# Mutating a minibinder against a GspE N-terminal domain protein

The target is the type II secretion system protein GspE N-terminal domain-containing protein from Candidatus Dependentiae.

Target sequence: MKKEISFVQRLTTSLLANQAITQKEADSLVTMFHDRAKGKVDNFLLDEGMVEREELLKALSDVYQVPYFDVHGYFFEHDLLATFPKDILISKGIIPLQIDEDILIVVASNPEDPELLDVIGHSVSYDIQFNVGIARDIIDAIEEYYDQSAILDDIEEFDEDYDDEDDMDEDDDMDEDIFDDEY

Starting binder sequence: SLSKKERKRRLQRKILDAIKEQIYYLNDIADEIRDSGLSMKTKRKLRDQIRRAIRFLMRLARAVRRA

Predicted structure:
Amino acid sequence: MKKEISFVQRLTTSLLANQAITQKEADSLVTMFHDRAKGKVDNFLLDEGMVEREELLKALSDVYQVPYFDVHGYFFEHDLLATFPKDILISKGIIPLQIDEDILIVVASNPEDPELLDVIGHSVSYDIQFNVGIARDIIDAIEEYYDQSAILDDIEEFDEDYDDEDDMDEDDDMDEDIFDDEY
Amino acid sequence: SLSKKERKRRLQRKILDAIKEQIYYLNDIADEIRDSGLSMKTKRKLRDQIRRAIRFLMRLARAVRRA
């Protein structure tokens, strides 16, 4: 048996019970987000300042019945992140947190996704435990790591771009002085 | 002899190498903080400062590369 209760209904019920939002706000959110915008309702709540991150995380924990983890500003282990393909982390909204003995703890935006265990098992063979985290914060943390990696790669490749920069240096940055110098 | 472009490029290389080394050192510090016995609240505060420093160095690297 399962009564069809939407994500936004489950989330607002918990937020209301925790006194993070009013009944009027809960009713408005249910109408506005009608069971289809899991990540979008979270972003709306934070962007409008209707809830603090901790309030949202507690509600997500109630909804999914797993511990929450606040990804925002956390130091993720870069070697652990590197064991997973970026596209898997982004598409599934997951980020590996730590290994405790034979258990990998993963923060997931949707711990109820039935594909997670199979997808994670392609990269590692640990037993998996989930915490729930805010989807946008998870994506931001993954992208912050890969942005840093990309800059480091760009620095390493600088000398290999030497001939290209010589060509470009003589194009647009030089006005009348370039013209004069070339004569 | 070195042209004006060649002297500029060598200077850019030196600055970029220094920036790279600083980003590596900051990541090492972040790893030590994460693995420390500090409270989670303290770790988050220190990580925030380190993240800001890394983001600044990344912006600086972009600016130096485009100069």

Every structure and outcome here is a computed prediction, and none is a measurement.

## Trial 1: R9->M

Binder R9, on helix 1, lies against target Y162 and forms a salt bridge with E165. Checked in silico, the mutation looks like a wash, and the starting design remains the parent. In a shifted pose, methionine touches target F158 and Y162, perhaps offsetting the salt bridges lost here and at binder R65.

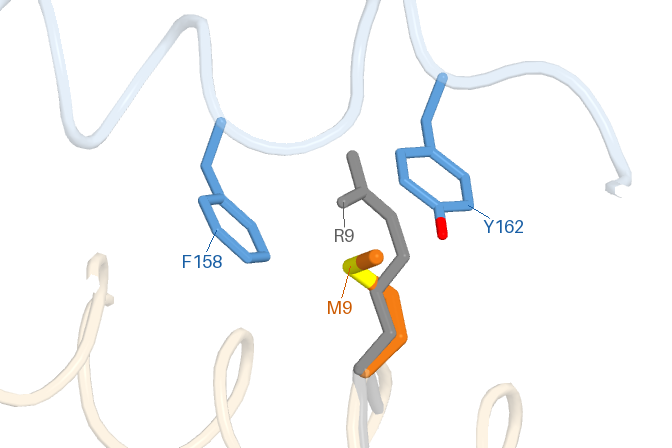
R9->M beside target F158 and Y162, with the old side chain gray, the new one orange and target residues blue. The close-ups each come from a single predicted structure, whose polar contacts are dashed; the text follows the consensus of the predictions, so the two can differ.

## Trial 2: K20->W

Binder K20, on helix 1, rests on target L152 and I155 and pairs with E156. The predicted outcome is a much looser binder than the parent, which stays. No reliable pose emerges. Lysine offers a slender nonpolar stem and a charged tip, a combination bulky tryptophan probably cannot replace.

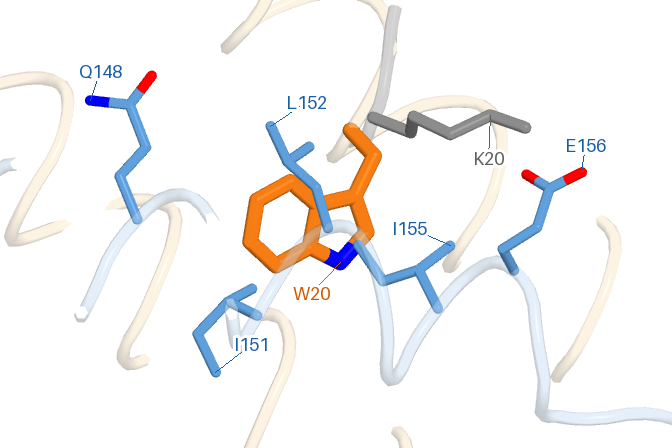
K20->W overlaid on the parent's pose, with target Q148, I151, L152, I155 and E156.

## Trial 3: M58->F

On helix 2, binder M58 sits against target D147, Q148 and I151. The mutation is predicted to be strongly affinity-reducing and is discarded. The variant cannot be placed with confidence, possibly because a rigid ring fits poorly where methionine can bend.

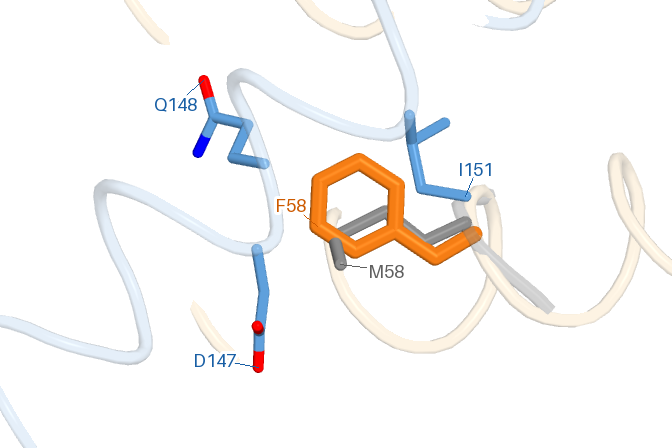
M58->F overlaid on the parent's pose, with target D147, Q148 and I151.

## Trial 4: N27->S

Binder N27, on helix 1, hydrogen-bonds to target Q148. The serine variant is dropped, as it is expected to bind worse. Serine only grazes Q148 and is probably too short to keep the bond. Binder R9 also loses its salt bridge to target E165.

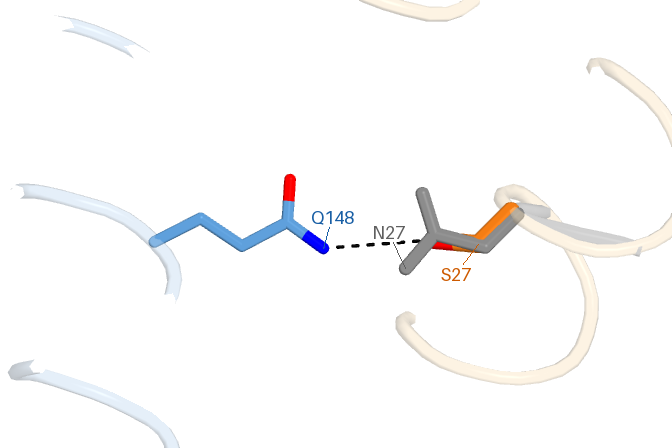
N27->S beside target Q148.

## Trial 5: K43->A

Binder K43, on helix 2, just brushes target F75. In silico, alanine looks like an upgrade, and this variant becomes the parent. A43 makes no lasting target contact, but the pose shifts: binder R34 gains a salt bridge to target E77, while binder R9 and R44 lose theirs. These mixed changes do not clearly explain the gain.

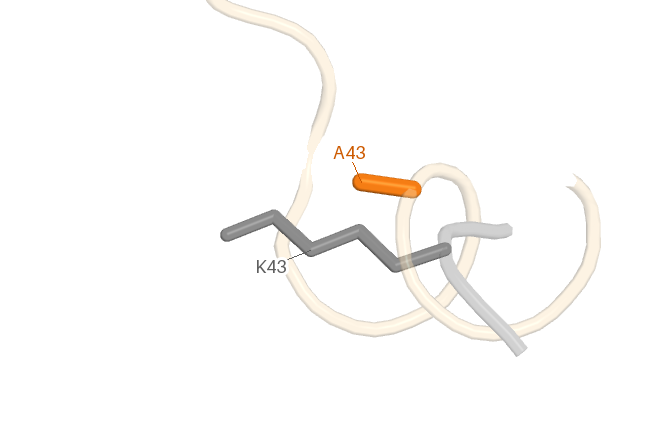
K43->A, with no target residue near enough to draw.

## Trial 6: Y24->F

Binder Y24, on helix 1, leans on target L152. Predicted binding is on par with the parent, so tyrosine stays. Phenylalanine touches L152 only lightly, suggesting that neither the hydroxyl nor snug packing matters much here.

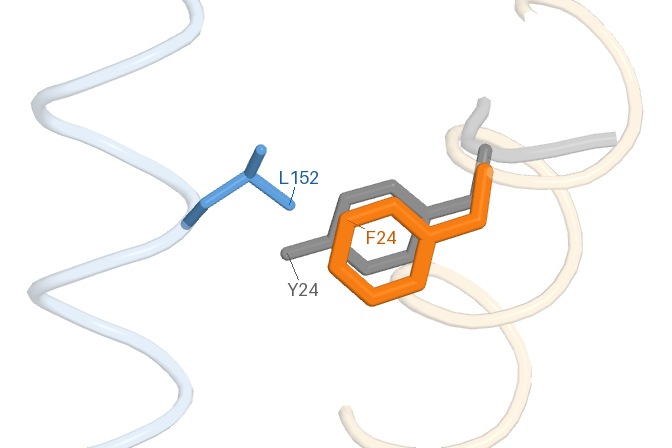
Y24->F beside target L152.

## Trial 7: L16->Y

Binder L16, on helix 1, nestles against target I155 and F158. The mutation is computed to be affinity-neutral and is not kept. The pose moves, and tyrosine meets target I151 and F158. Binder K20 gains a salt bridge to target D154 as binder R13 loses its bridge to D159, plausibly an even trade.

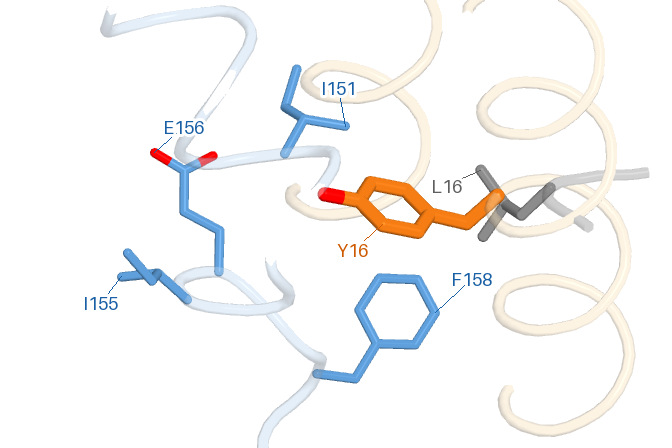
L16->Y among target I151, I155, E156 and F158.

## Trial 8: L16->V

The same leucine, against target I155 and F158, now becomes valine. This variant is dropped, with far worse predicted binding. It finds no dependable pose. Since tyrosine is tolerated, the likely faults are valine's shorter reach and its beta branching, which suits helices poorly.

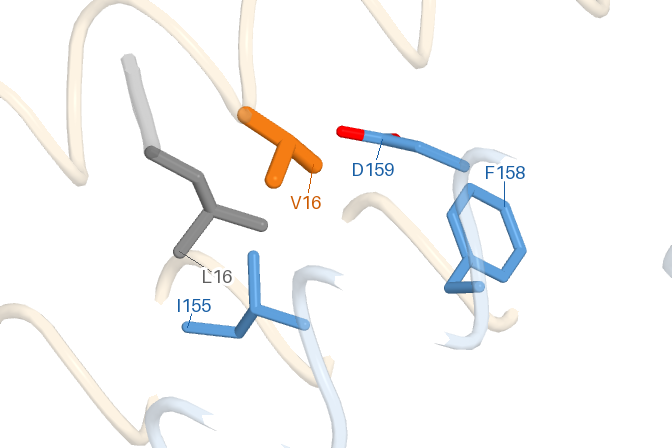
L16->V with target I155, F158 and D159.

## Trial 9: R47->F

Binder R47, on helix 2, lies against target F75, hydrogen-bonds to its backbone and pairs with E77. Checked computationally, phenylalanine looks like a major upgrade and joins A43 in the parent. The ring contacts target Y74 and F75, suggesting that this loop favors an aromatic partner. Binder R34 also gains a hydrogen bond to the F75 backbone, and binder D31 no longer sits near the like charge of target E77.

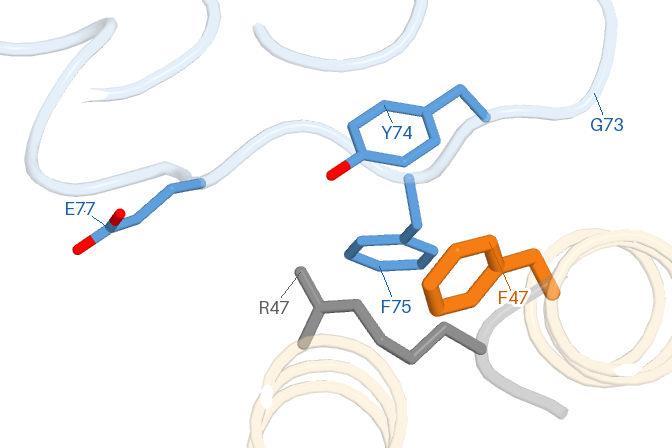
R47->F beside target G73, Y74, F75 and E77.

## Trial 10: F47->Q

Glutamine replaces binder F47, which lies against target Y74 and F75. The modelled binder is likely looser than the parent, so F47 stays. Glutamine keeps only the F75 contact, and binder M40 also loses touch with Y74. A polar amide probably covers these rings less effectively.

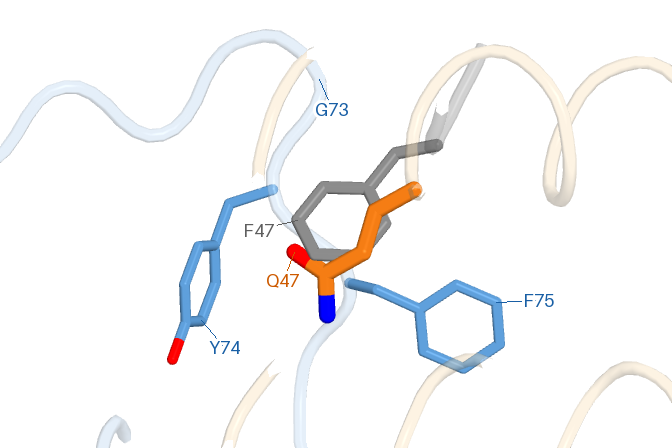
F47->Q beside target G73, Y74 and F75.

## Trial 11: R65->I

Near the end of helix 2, binder R65 contacts target D154 and F158 and forms a salt bridge with D161. The mutation is predicted to be affinity-enhancing and is carried forward. In a shifted pose, isoleucine retains D154 and F158. Compact nonpolar packing may be worth more here than a flexible salt bridge.

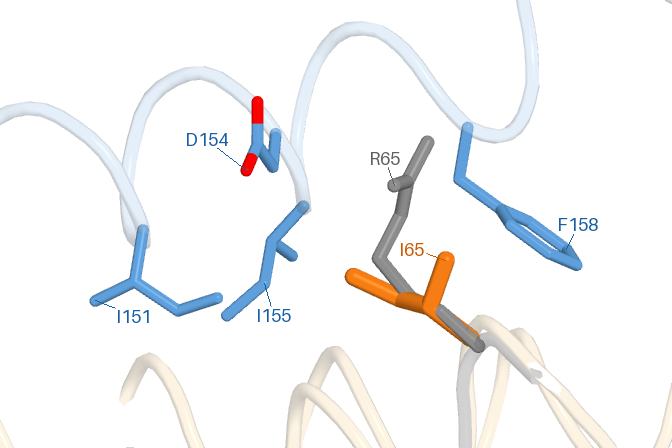
R65->I with target I151, D154, I155 and F158.

## Trial 12: D48->E

Binder D48, on helix 2, has no persistent target contact. The glutamate variant brings no predicted gain or loss and is set aside. It likewise stays clear of the target and preserves the charge, which probably explains the indifference.

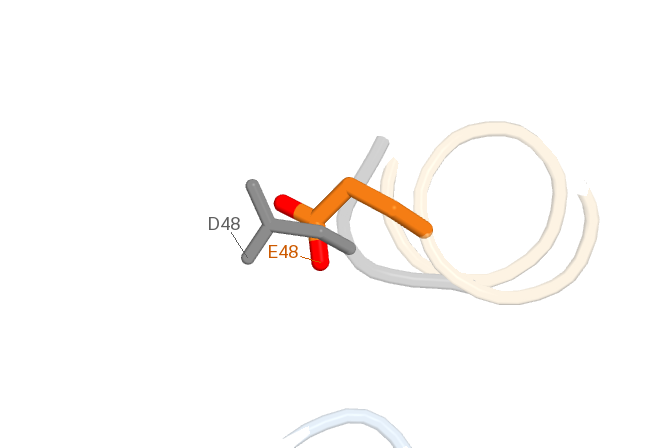
D48->E, with no target residue near enough to draw.

## Trial 13: F47->W

Binder F47, the partner of target Y74 and F75, becomes tryptophan. In silico this looks like a severe downgrade, and the parent stands. No convincing complex forms in the model. Aromatic character alone seems insufficient, as the larger ring system may not fit against the loop.

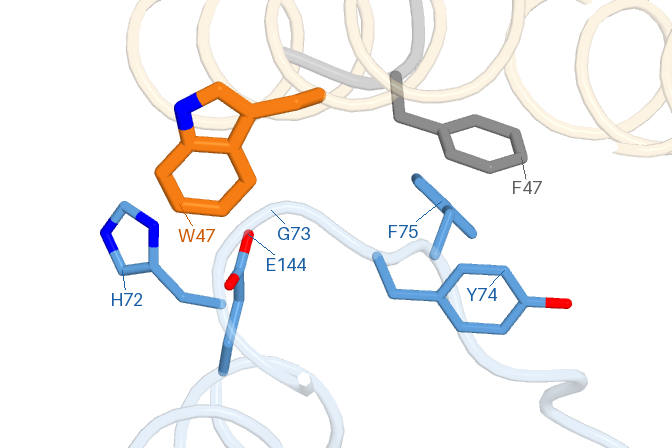
F47->W overlaid on the parent's pose, with target H72, G73, Y74, F75 and E144.

## Trial 14: I33->V

Binder I33, on helix 1, does not consistently touch the target. The computed outcome is a binder likely level with the parent, which is retained. Valine makes no lasting contact either. Binder R51 trades packing on target F75 for a hydrogen bond to the Y74 backbone, apparently at little cost.

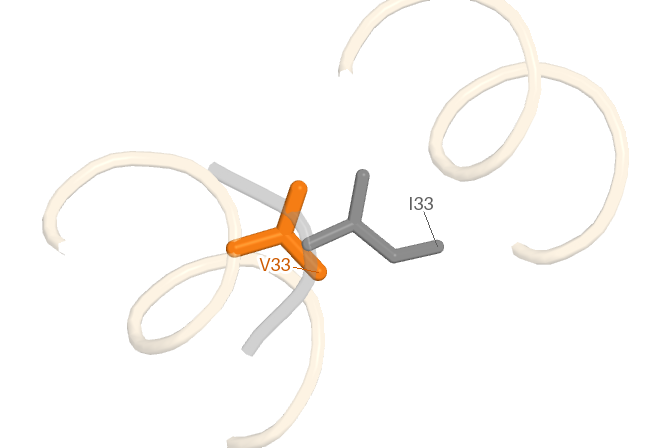
I33->V, with no target residue near enough to draw.

## Trial 15: I65->V

Binder I65 rests on target D154 and F158. Valine is predicted to be affinity-reducing, so isoleucine stays. The shorter side chain only skims F158, and binder A61 loses contact with target I151. Isoleucine's extra carbon appears to supply useful reach.

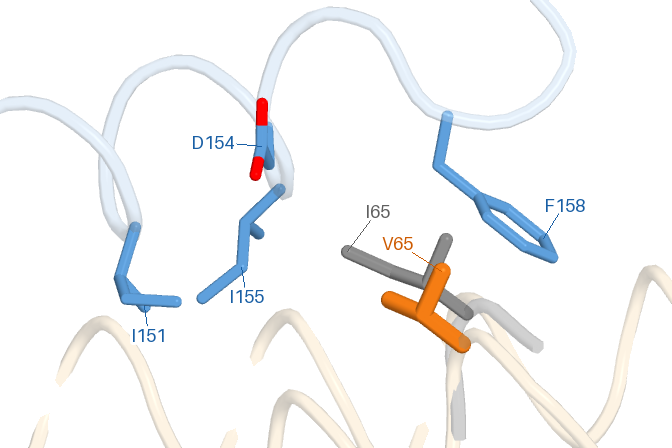
I65->V with target I151, D154, I155 and F158.

## Trial 16: L57->A

Binder L57, on helix 2, makes no sustained contact with the target. The alanine variant is expected to bind far worse and is dropped. No trustworthy pose results, and interface contacts do not explain why. Leucine may brace the binder's helices against each other.

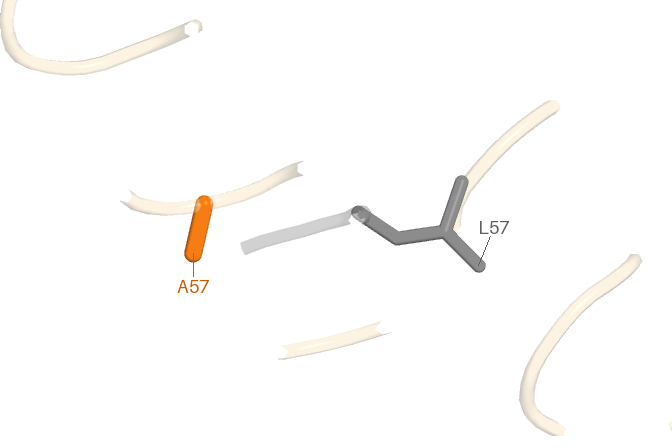
L57->A overlaid on the parent's pose, with no target residue near enough to draw.

## Trial 17: A43->K

Binder A43, which has no steady partner on the target, reverts to lysine. By computation this looks like a wash, and A43 is retained. The pose shifts, but lysine gains no lasting contact. Alanine's earlier advantage may depend on context, since binder positions 47 and 65 have changed in the meantime.

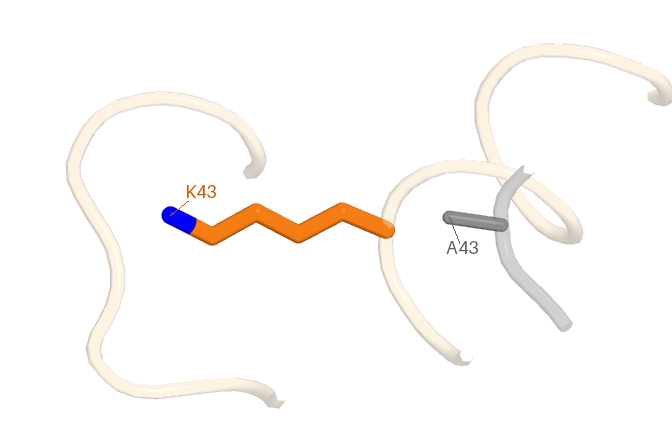
A43->K, with no target residue near enough to draw.

## Trial 18: R13->D

Binder R13, on helix 1, lies against target D159 in a salt bridge. The predicted outcome is a binder far looser than the parent, and it is discarded. The model settles on no reliable pose. Reversing the charge probably turns attraction into repulsion along this acidic stretch.

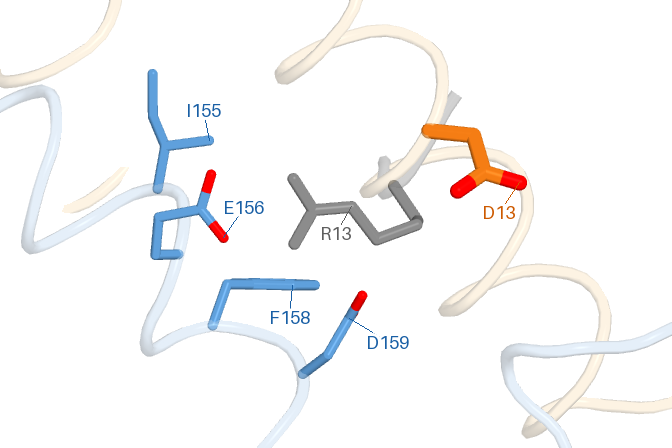
R13->D with target I155, E156, F158 and D159.

## The final design: K43->A/R47->F/R65->I

The best design, predicted to bind far better than the starting one, is: SLSKKERKRRLQRKILDAIKEQIYYLNDIADEIRDSGLSMKTARKLFDQIRRAIRFLMRLARAVIRA

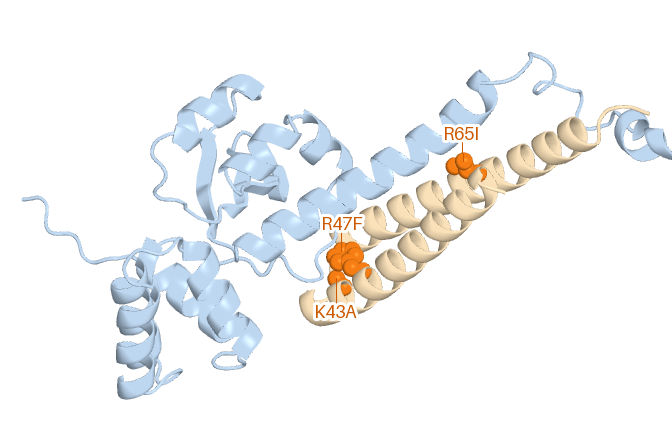
The final complex, with the target pale blue, the binder pale orange and K43->A/R47->F/R65->I as orange spheres.

## What this target wants from a binder

At the target's Y74 and F75 loop, the predictions favor phenylalanine at binder position 47 over arginine, glutamine and especially tryptophan. Binder R34 and R44 add hydrogen bonds to the loop's backbone.

Along target I151, L152, I155 and F158, they favor nonpolar side chains of suitable reach and shape: leucine or tyrosine at binder position 16, flexible methionine at 58 and isoleucine at 65. Beside this strip, they favor positive binder residues R13 and K20 facing target D159 and E156, and the amide of binder N27 reaching target Q148.

The changes to avoid in the binder, by these predictions, are tryptophan at 20 or 47, phenylalanine at 58, valine at 16 or 65, serine at 27 and a negative charge at 13. L57 is worth preserving despite its lack of steady target contact. Positions 9, 24, 33 and 48 tolerate the substitutions tried, as does 43 in the final design.